Engineer: How does a small protein grip a surface that mixes exposed aromatic rings, greasy patches and charges of both signs? The target is a bacterial antitoxin SocA-like Panacea domain-containing protein, and the binder is an 88-residue minibinder.

Target: MISCHDVAKYFLAQTDEEAGDLISNLKLQKLVYYAQGFHLALYDEPLFAEPIEAWTHGPVVPELYHAYKHYASGAIPIPDDIDFSKYDKQTRDLLDEVYCVYGQFSAWKLRNMTHDEEPWKDAYKGNMVIDHQAMKQYFKTQLVNGSNE

Starting binder: QQRRGNRSPYIRPPDEDELDEEEEIREDLEELEEILFKIFDLLARLRSDDDPAGDEEFEEEFEQYMELFAEEFERYLRRLRRLLKRRR

Co-folded model of the target and the binder:
């Protein structure tokens, strides 16, 4: 199990500054959320332990949000201190696929997508905590079980 | 495709319509307008002499809209530049 900060660094390392593909704080939150959801669905274990909450603009890992808050509305720079040995092959394959599928969308688009999904909707109407069971339940329905691939 | 050993799960792509380049730019503009309207609505509440009880909550909400606007604006500019360069 790694930290939410390790997951975030992996996604930030995927960006291409020369192409202008930079990630905002809120987009980072959505990518990290999707990574946790799919990890729970695939392996029945969390990728990281830090809690996820349902905020107005979708799922957020508060510890991670506050760590990057000082960039305000700006793009987060690519980390220069990432330790790739922290990610085993299973984790790298998952994070690469999450980025391939969801990284193409803007933070606003991802935010609107999460507003239509049960984990955020149910938590936002309740105690604002997106628990692991809710994520696992929903994200199992988002796996391709060999039918269309 | 021999990636099936560890119950080779595949993420189902979100059910989103495929858009051509001009439609993508139009969608970017619509999203920018939506975000900007939310920002103006937030600022209008401030101007109505209603001092938001949580200055920190107002600052955070404003910052989050600014983050969303900035990212969407950059996406719009990149797509517009690509379109203009392709026409050359």
């Amino acid at each position: 199990m790694i930290s939410c900060h390790d997951v975030a660094k992996y996604f930030l390392a995927q960006t291409d500054e020369e192409a202008g593909d930079l990630i905002s704080n809120l987009k980072l939150q959505k990518l990290v959320y999707y990574a946790q959801g799919f990890h729970l669905a695939l392996y029945d274990e969390p990728l990281f332990a830090e809690p996820i909450e349902a905020w107005t603009h979708g799922p957020v890992v508060p510890e991670l949000y506050h760590a990057y808050k000082h960039y305000a509305s700006g793009a987060i720079p690519i980390p220069d201190d990432i330790d790739f040995s922290k990610y085993d092959k299973q984790t790298r394959d998952l994070l690469d696929e999450v980025y391939c599928v969801y990284g193409q969308f803007s933070a606003w688009k991802l935010r609107n997508m999460t507003h239509d999904e049960e984990p955020w909707k149910d938590a936002y109407k309740g105690n604002m905590v997106i628990d692991h069971q809710a994520m696992k339940q929903y994200f199992k329905t988002q796996l391709v079980n060999g039918s269309n691939e | 495709q021999q990636r099936r050993g560890n119950r080779s799960p595949y993420i189902r792509p979100p059910d989103e319509d495929e858009l051509d380049e001009e439609e993508e730019i139009r969608e970017d503009l619509e999203e920018l307008e939506e975000i900007l309207f939310k920002i103006f609505d937030l600022l209008a509440r401030l101007r109505s002499d209603d001092d938001p009880a949580g200055d920190e909550e107002f600052e955070e909400e404003f910052e989050q809209y600014m983050e969303l606007f900035a990212e969407e604006f950059e996406r719009y500019l990149r797509r517009l530049r690509r379109l203009l360069k392709r026409r050359r």

Analyst: It has to cover the nonpolar surface while finding partners for the polar groups. All the structures and outcomes here are computed predictions, not measurements.

At the start, the binder's N-terminal loop lays I11 against target F38, E97, V98 and V101, and bonds backbone to backbone with target Q142 and V144. Its first helix meets target W108 and K109, while its second runs across L26, H57, S106 and A107.

Engineer: What does N6Y do in the binder's loop?

Analyst: It is predicted to improve binding, and enters the working design. N6 has no steady contact, whereas tyrosine hydrogen-bonds to target E97 and rests against E97, C100 and V101. A ring with a polar tip can suit such a mixed patch, though these particular contacts need not be the cause of the gain.

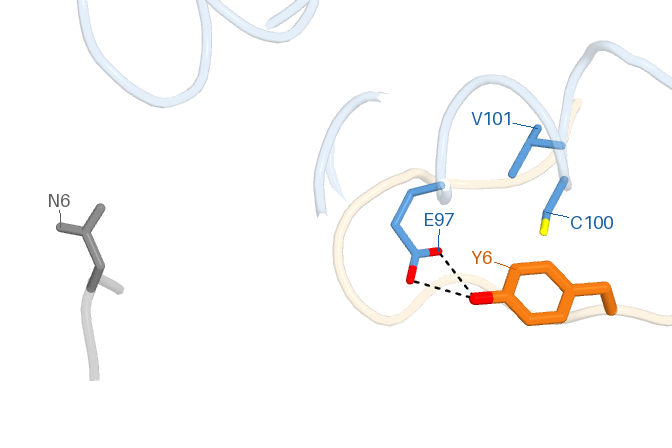
N6Y beside target E97, C100 and V101, with the old binder laid onto the new pose, the old side chain gray, the new one orange and target residues blue. Only one of the repeated predictions is pictured each time, with dashes for its possible hydrogen bonds; some don't hold up in repeat predictions, and the text doesn't count them.

Engineer: And E31Q, in the first helix?

Analyst: The calculation is indifferent, so E31 stays. Glutamine keeps the contact with target W108 but gives up the hydrogen bond to S106. Other contacts come and go, and neither that bond nor the charge appears essential.

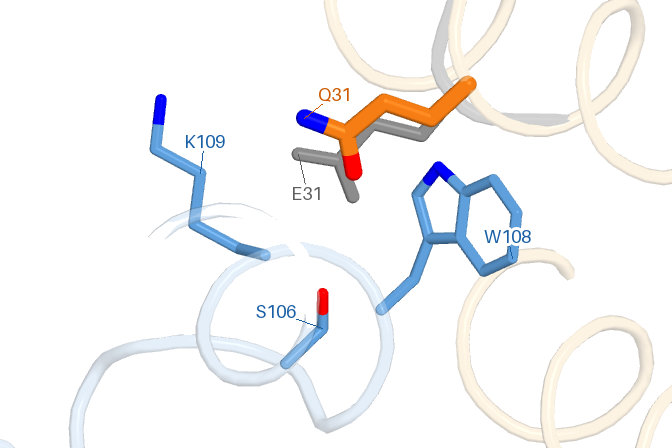
E31Q with target S106, W108 and K109.

Engineer: What about E31D+L68F, a swap in each helix?

Analyst: The pair is favored by the calculation, and both are carried forward. Binder D31 stays against target W108 and trades the S106 hydrogen bond for a salt bridge to K109. Binder F68 keeps leucine's contacts with L26, H57, A107 and W108, and also reaches R111. Better charge pairing and fuller packing are both plausible reasons, but this step cannot separate them.

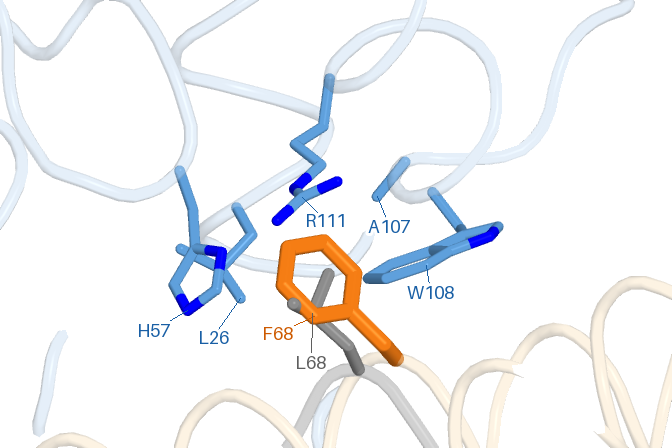
L68F among target L26, H57, A107, W108 and R111.

Engineer: How does E67L fare in the second helix?

Analyst: It is predicted to be harmless, with no gain, and is not kept. Glutamate already lies against target L26, and leucine adds A72 and S73. Extra nonpolar contact here seems to buy little.

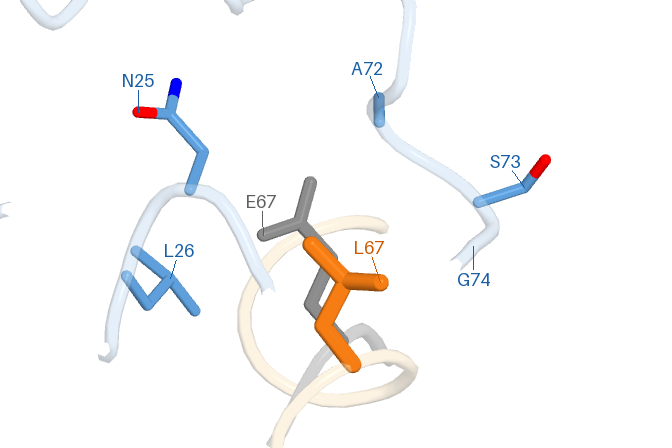
E67L near target N25, L26, A72, S73 and G74.

Engineer: Back in the loop, what happens with Y10N?

Analyst: Predicted binding is about the same, so Y10 remains. Asparagine preserves the binder's backbone hydrogen bonds to target E97 and V144, still lies against E97, and adds a side-chain bond to it and contact with L42. The backbone probably matters more than the ring.

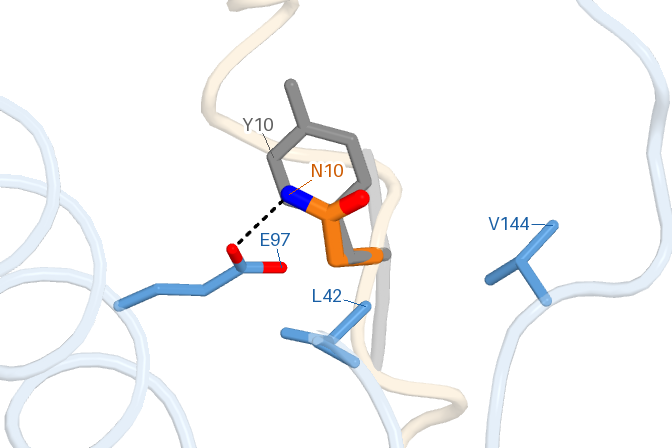
Y10N with target L42, E97 and V144.

Engineer: The next step is I35R+E63R, again across both helices.

Analyst: That is strongly disfavored by the calculation and is dropped. No reliable pose emerges, so there are no new contacts to interpret. Beforehand, binder I35 rests on target W108 and E63 grazes K69. Losing a hydrophobic contact or bringing positive charge toward lysine could hurt, but either explanation is conjecture.

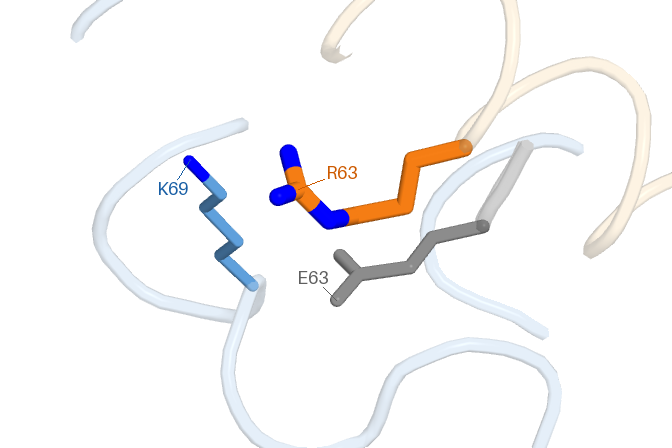
E63R with target K69.

Engineer: What comes of R12V+E16K+K38R?

Analyst: Together they are predicted to be neutral, and none is adopted. Binder V12 retains the backbone bond to target Q142 and adds packing on Q142, L143 and V144. K16 only brushes F105, where glutamate has no steady contact. R38 newly reaches target W108 but comes near the like charge of R111, so gains and costs may cancel.

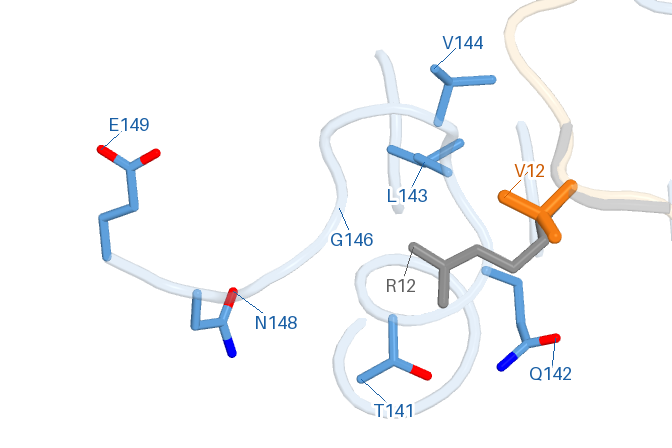
R12V near target T141, Q142, L143, V144, G146, N148 and E149.

Engineer: And R78K, farther along the second helix?

Analyst: The swap is predicted to be harmless, but the working design keeps arginine. R78 touches target G20 and hydrogen-bonds to its backbone, while lysine merely skims A19, G20 and D21. That bond appears dispensable.

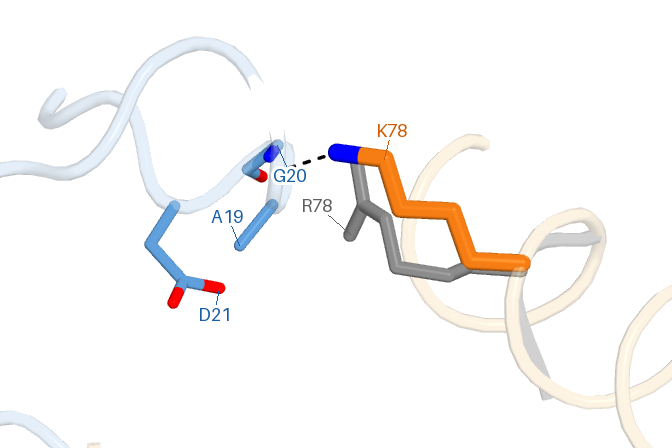
R78K beside target A19, G20 and D21.

Engineer: What does the calculation make of I11E+E34L+E71I?

Analyst: It disfavors the set, which is discarded. Binder position 11 loses its packing on target F38, E97, V98 and V101, as might be expected for a carboxylate facing a largely greasy patch with an acidic neighbor. L34 still meets W108, but I71 loses glutamate's hydrogen bond to the A107 backbone and hardly reaches S106. The pose shifts, and binder Y10 loses its bond to V144. Positions 11 and 71 are both suspects.

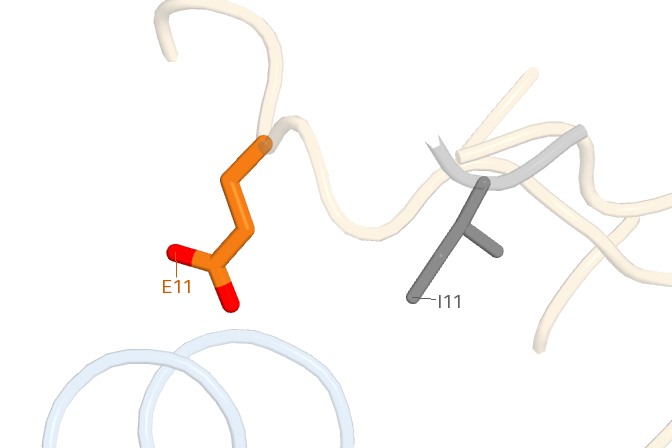
I11E, with the old binder laid onto the new pose and no target residue close enough to draw.

Engineer: How about E16A+E34Q+E71K?

Analyst: These are predicted to impair binding and are left behind. Binder position 16 has no steady contact either way, and Q34 largely withdraws from target W108. K71 touches S24 but gives up S106 and the A107 backbone bond. Lysine cannot accept a hydrogen bond as glutamate can, which may matter, although the loosening around W108 could also contribute.

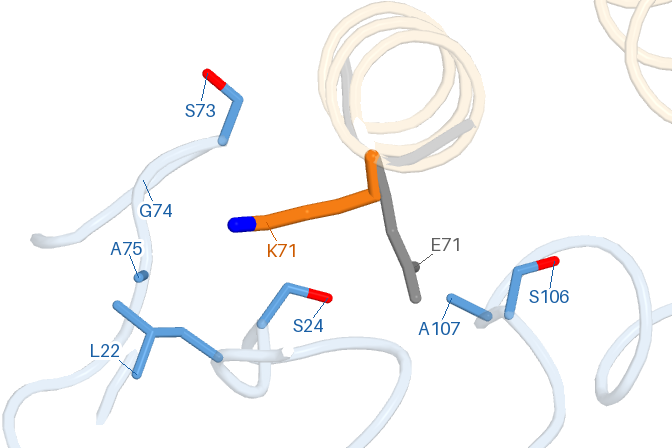
E71K near target L22, S24, S73, G74, A75, S106 and A107.

Engineer: What if the loop takes Y6L?

Analyst: The calculation shows no clear preference, so Y6 stays. In the current working design the tyrosine touches only target C100, and leucine has no steady contact at all. The ring therefore seems unnecessary here, and the contacts do not fully explain the earlier gain over asparagine.

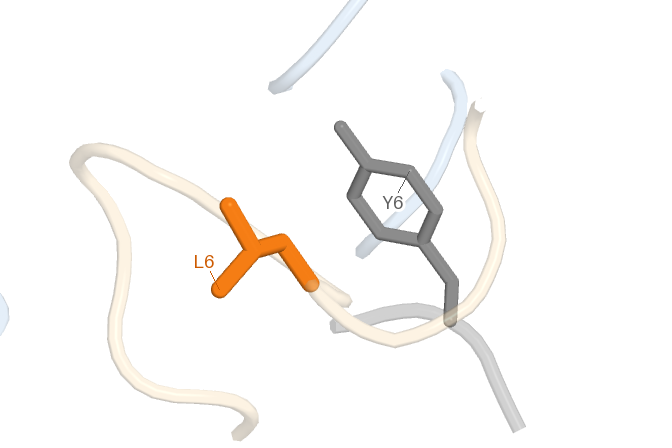
Y6L, with the old binder laid onto the new pose and no target residue close enough to draw.

Engineer: And P9K+D17A+E18N, all in the loop?

Analyst: That combination is predicted to be helpful and joins the working design. The new residues do little directly: K9 only grazes target E97, on which proline packs, and V144. A17 skims Q104 and F105, and position 18 stays out of contact. Elsewhere, binder D28 gains a salt bridge to target K109, E16 reaches M113, and R75 meets F105. Altered loop flexibility or charge may let the binder settle better, but no single swap can be credited.

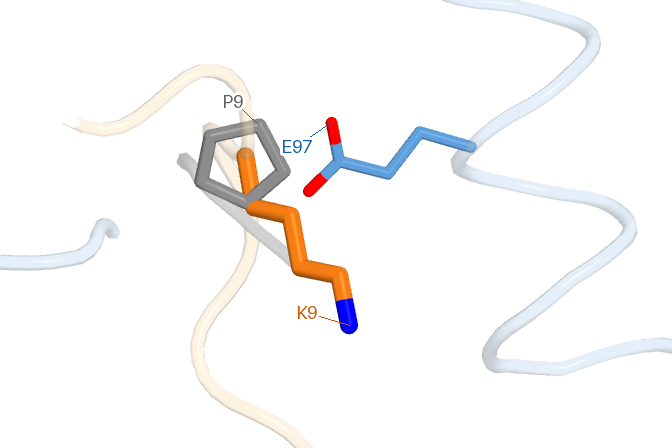
P9K beside target E97.

Engineer: What is the outcome for E16F+E71G?

Analyst: The pair is predicted to be harmful and is not retained. Binder F16 keeps glutamate's contact with target M113 but loses F105. G71 loses both the S106 packing and the A107 backbone bond, and glycine also tends to destabilize helices. Each replacement of E71 so far accompanies a setback, though always alongside other swaps.

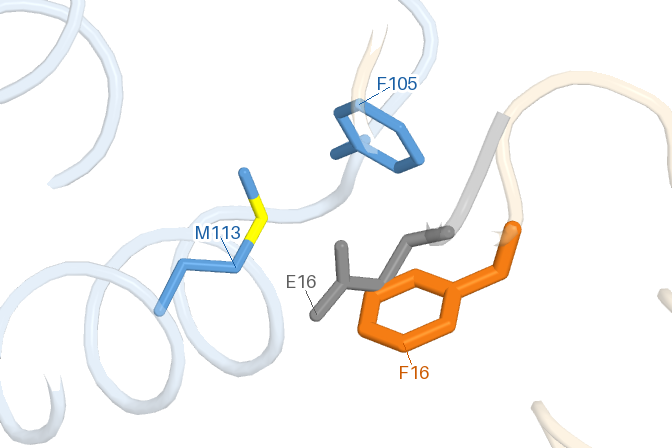
E16F with target F105 and M113.

Engineer: What about Y10V+R12L in the loop?

Analyst: Binding is predicted to be essentially unchanged, and neither is kept. Binder V10 still touches target L42, though it no longer packs on E97, and L12 adds packing on Q142. The backbone bonds to E97, V144 and Q142 all survive, which probably explains why these positions accept such different side chains.

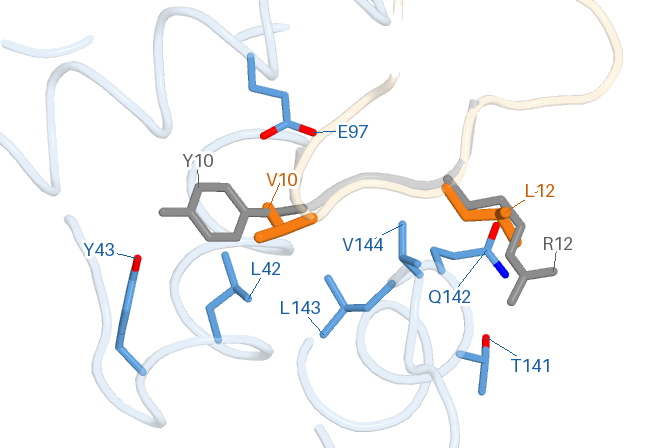
Y10V+R12L near target L42, Y43, E97, T141, Q142, L143 and V144.

Engineer: How does R4Y+I11G+Q64M turn out?

Analyst: It is disfavored by the calculation, so the working design stands. Glycine vacates the target's F38, V98 and V101 patch, and the pose shifts. Binder Y4, unlike arginine, reaches L42, and Y6 moves onto F38, L42 and E97, while Y10 loses hold of L42 and E97. M64 retains target L26 and H57 but loses glutamine's hydrogen bond to target Y65. Both replacements of I11 coincide with a shifted pose, suggesting that it anchors the loop, though neither isolates it.

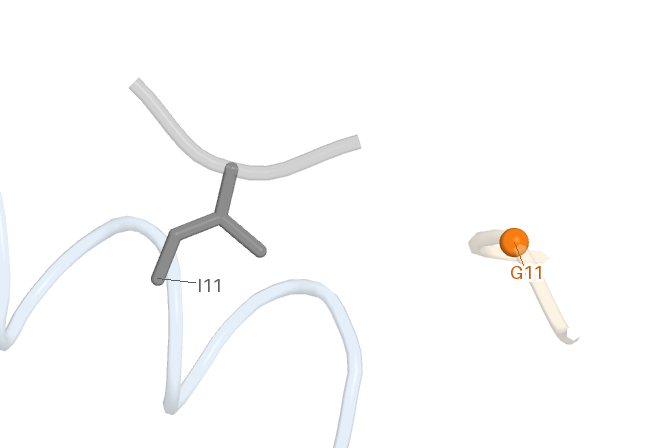
I11G, with the old binder laid onto the new pose and no target residue close enough to draw.

Engineer: And E16A+E63D?

Analyst: These are predicted to be harmless but bring no advantage, and are not adopted. Binder A16 keeps target F105 and lets go of M113. D63 loses glutamate's faint contact with A72 and S73. Tolerance of alanine here hints that the E16A+E34Q+E71K setback comes from the other two swaps.

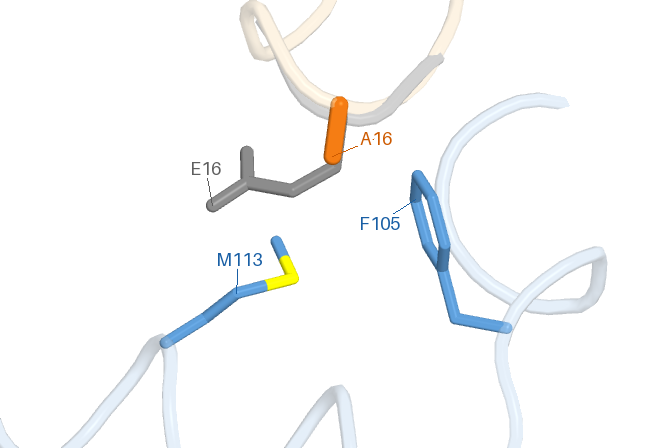
E16A with target F105 and M113.

Engineer: Which design comes out best overall?

Analyst: The one carrying N6Y+P9K+D17A+E18N+E31D+L68F. It is strongly favored over the start by the calculation, and its interface is confidently predicted.

Final binder: QQRRGYRSKYIRPPDEANLDEEEEIREDLEDLEEILFKIFDLLARLRSDDDPAGDEEFEEEFEQYMEFFAEEFERYLRRLRRLLKRRR

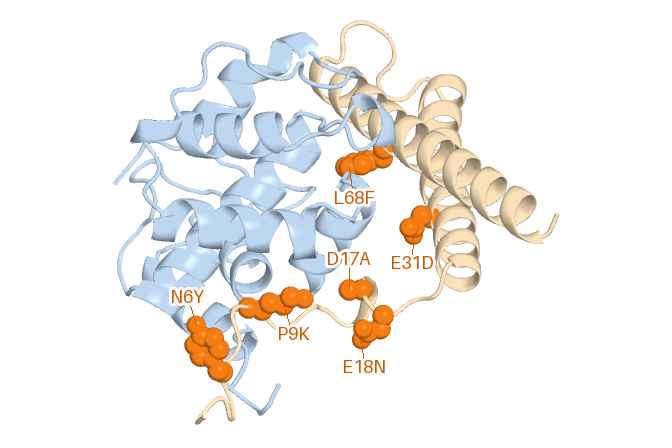
The whole final complex, with the target pale blue, the binder pale orange and side chains that differ from the start as orange spheres.

Engineer: So what does this target want from a binder?

Analyst: The predictions favor a loop with a hydrophobic side chain at binder position 11, against target F38, V98 and V101, and P14 against Y102, F105 and M113. Positions 10 and 12 supply backbone bonds and tolerate varied side chains.

On the helices, the favored design surrounds target W108 with nonpolar contacts, including binder I35 and F68, and offers acidic E27, D28 and D31 to target K109. Binder Q64 bonds to target Y65, E60 pairs with K69, and a hydrogen-bond acceptor at 71 meets the A107 backbone. Added packing at 12 or 67 brings no predicted gain.

The predictions argue against charge or glycine at 11, against stripping the acceptor from 71, and most strongly against arginines at 35 and 63 together, although all these warnings rest on combined swaps.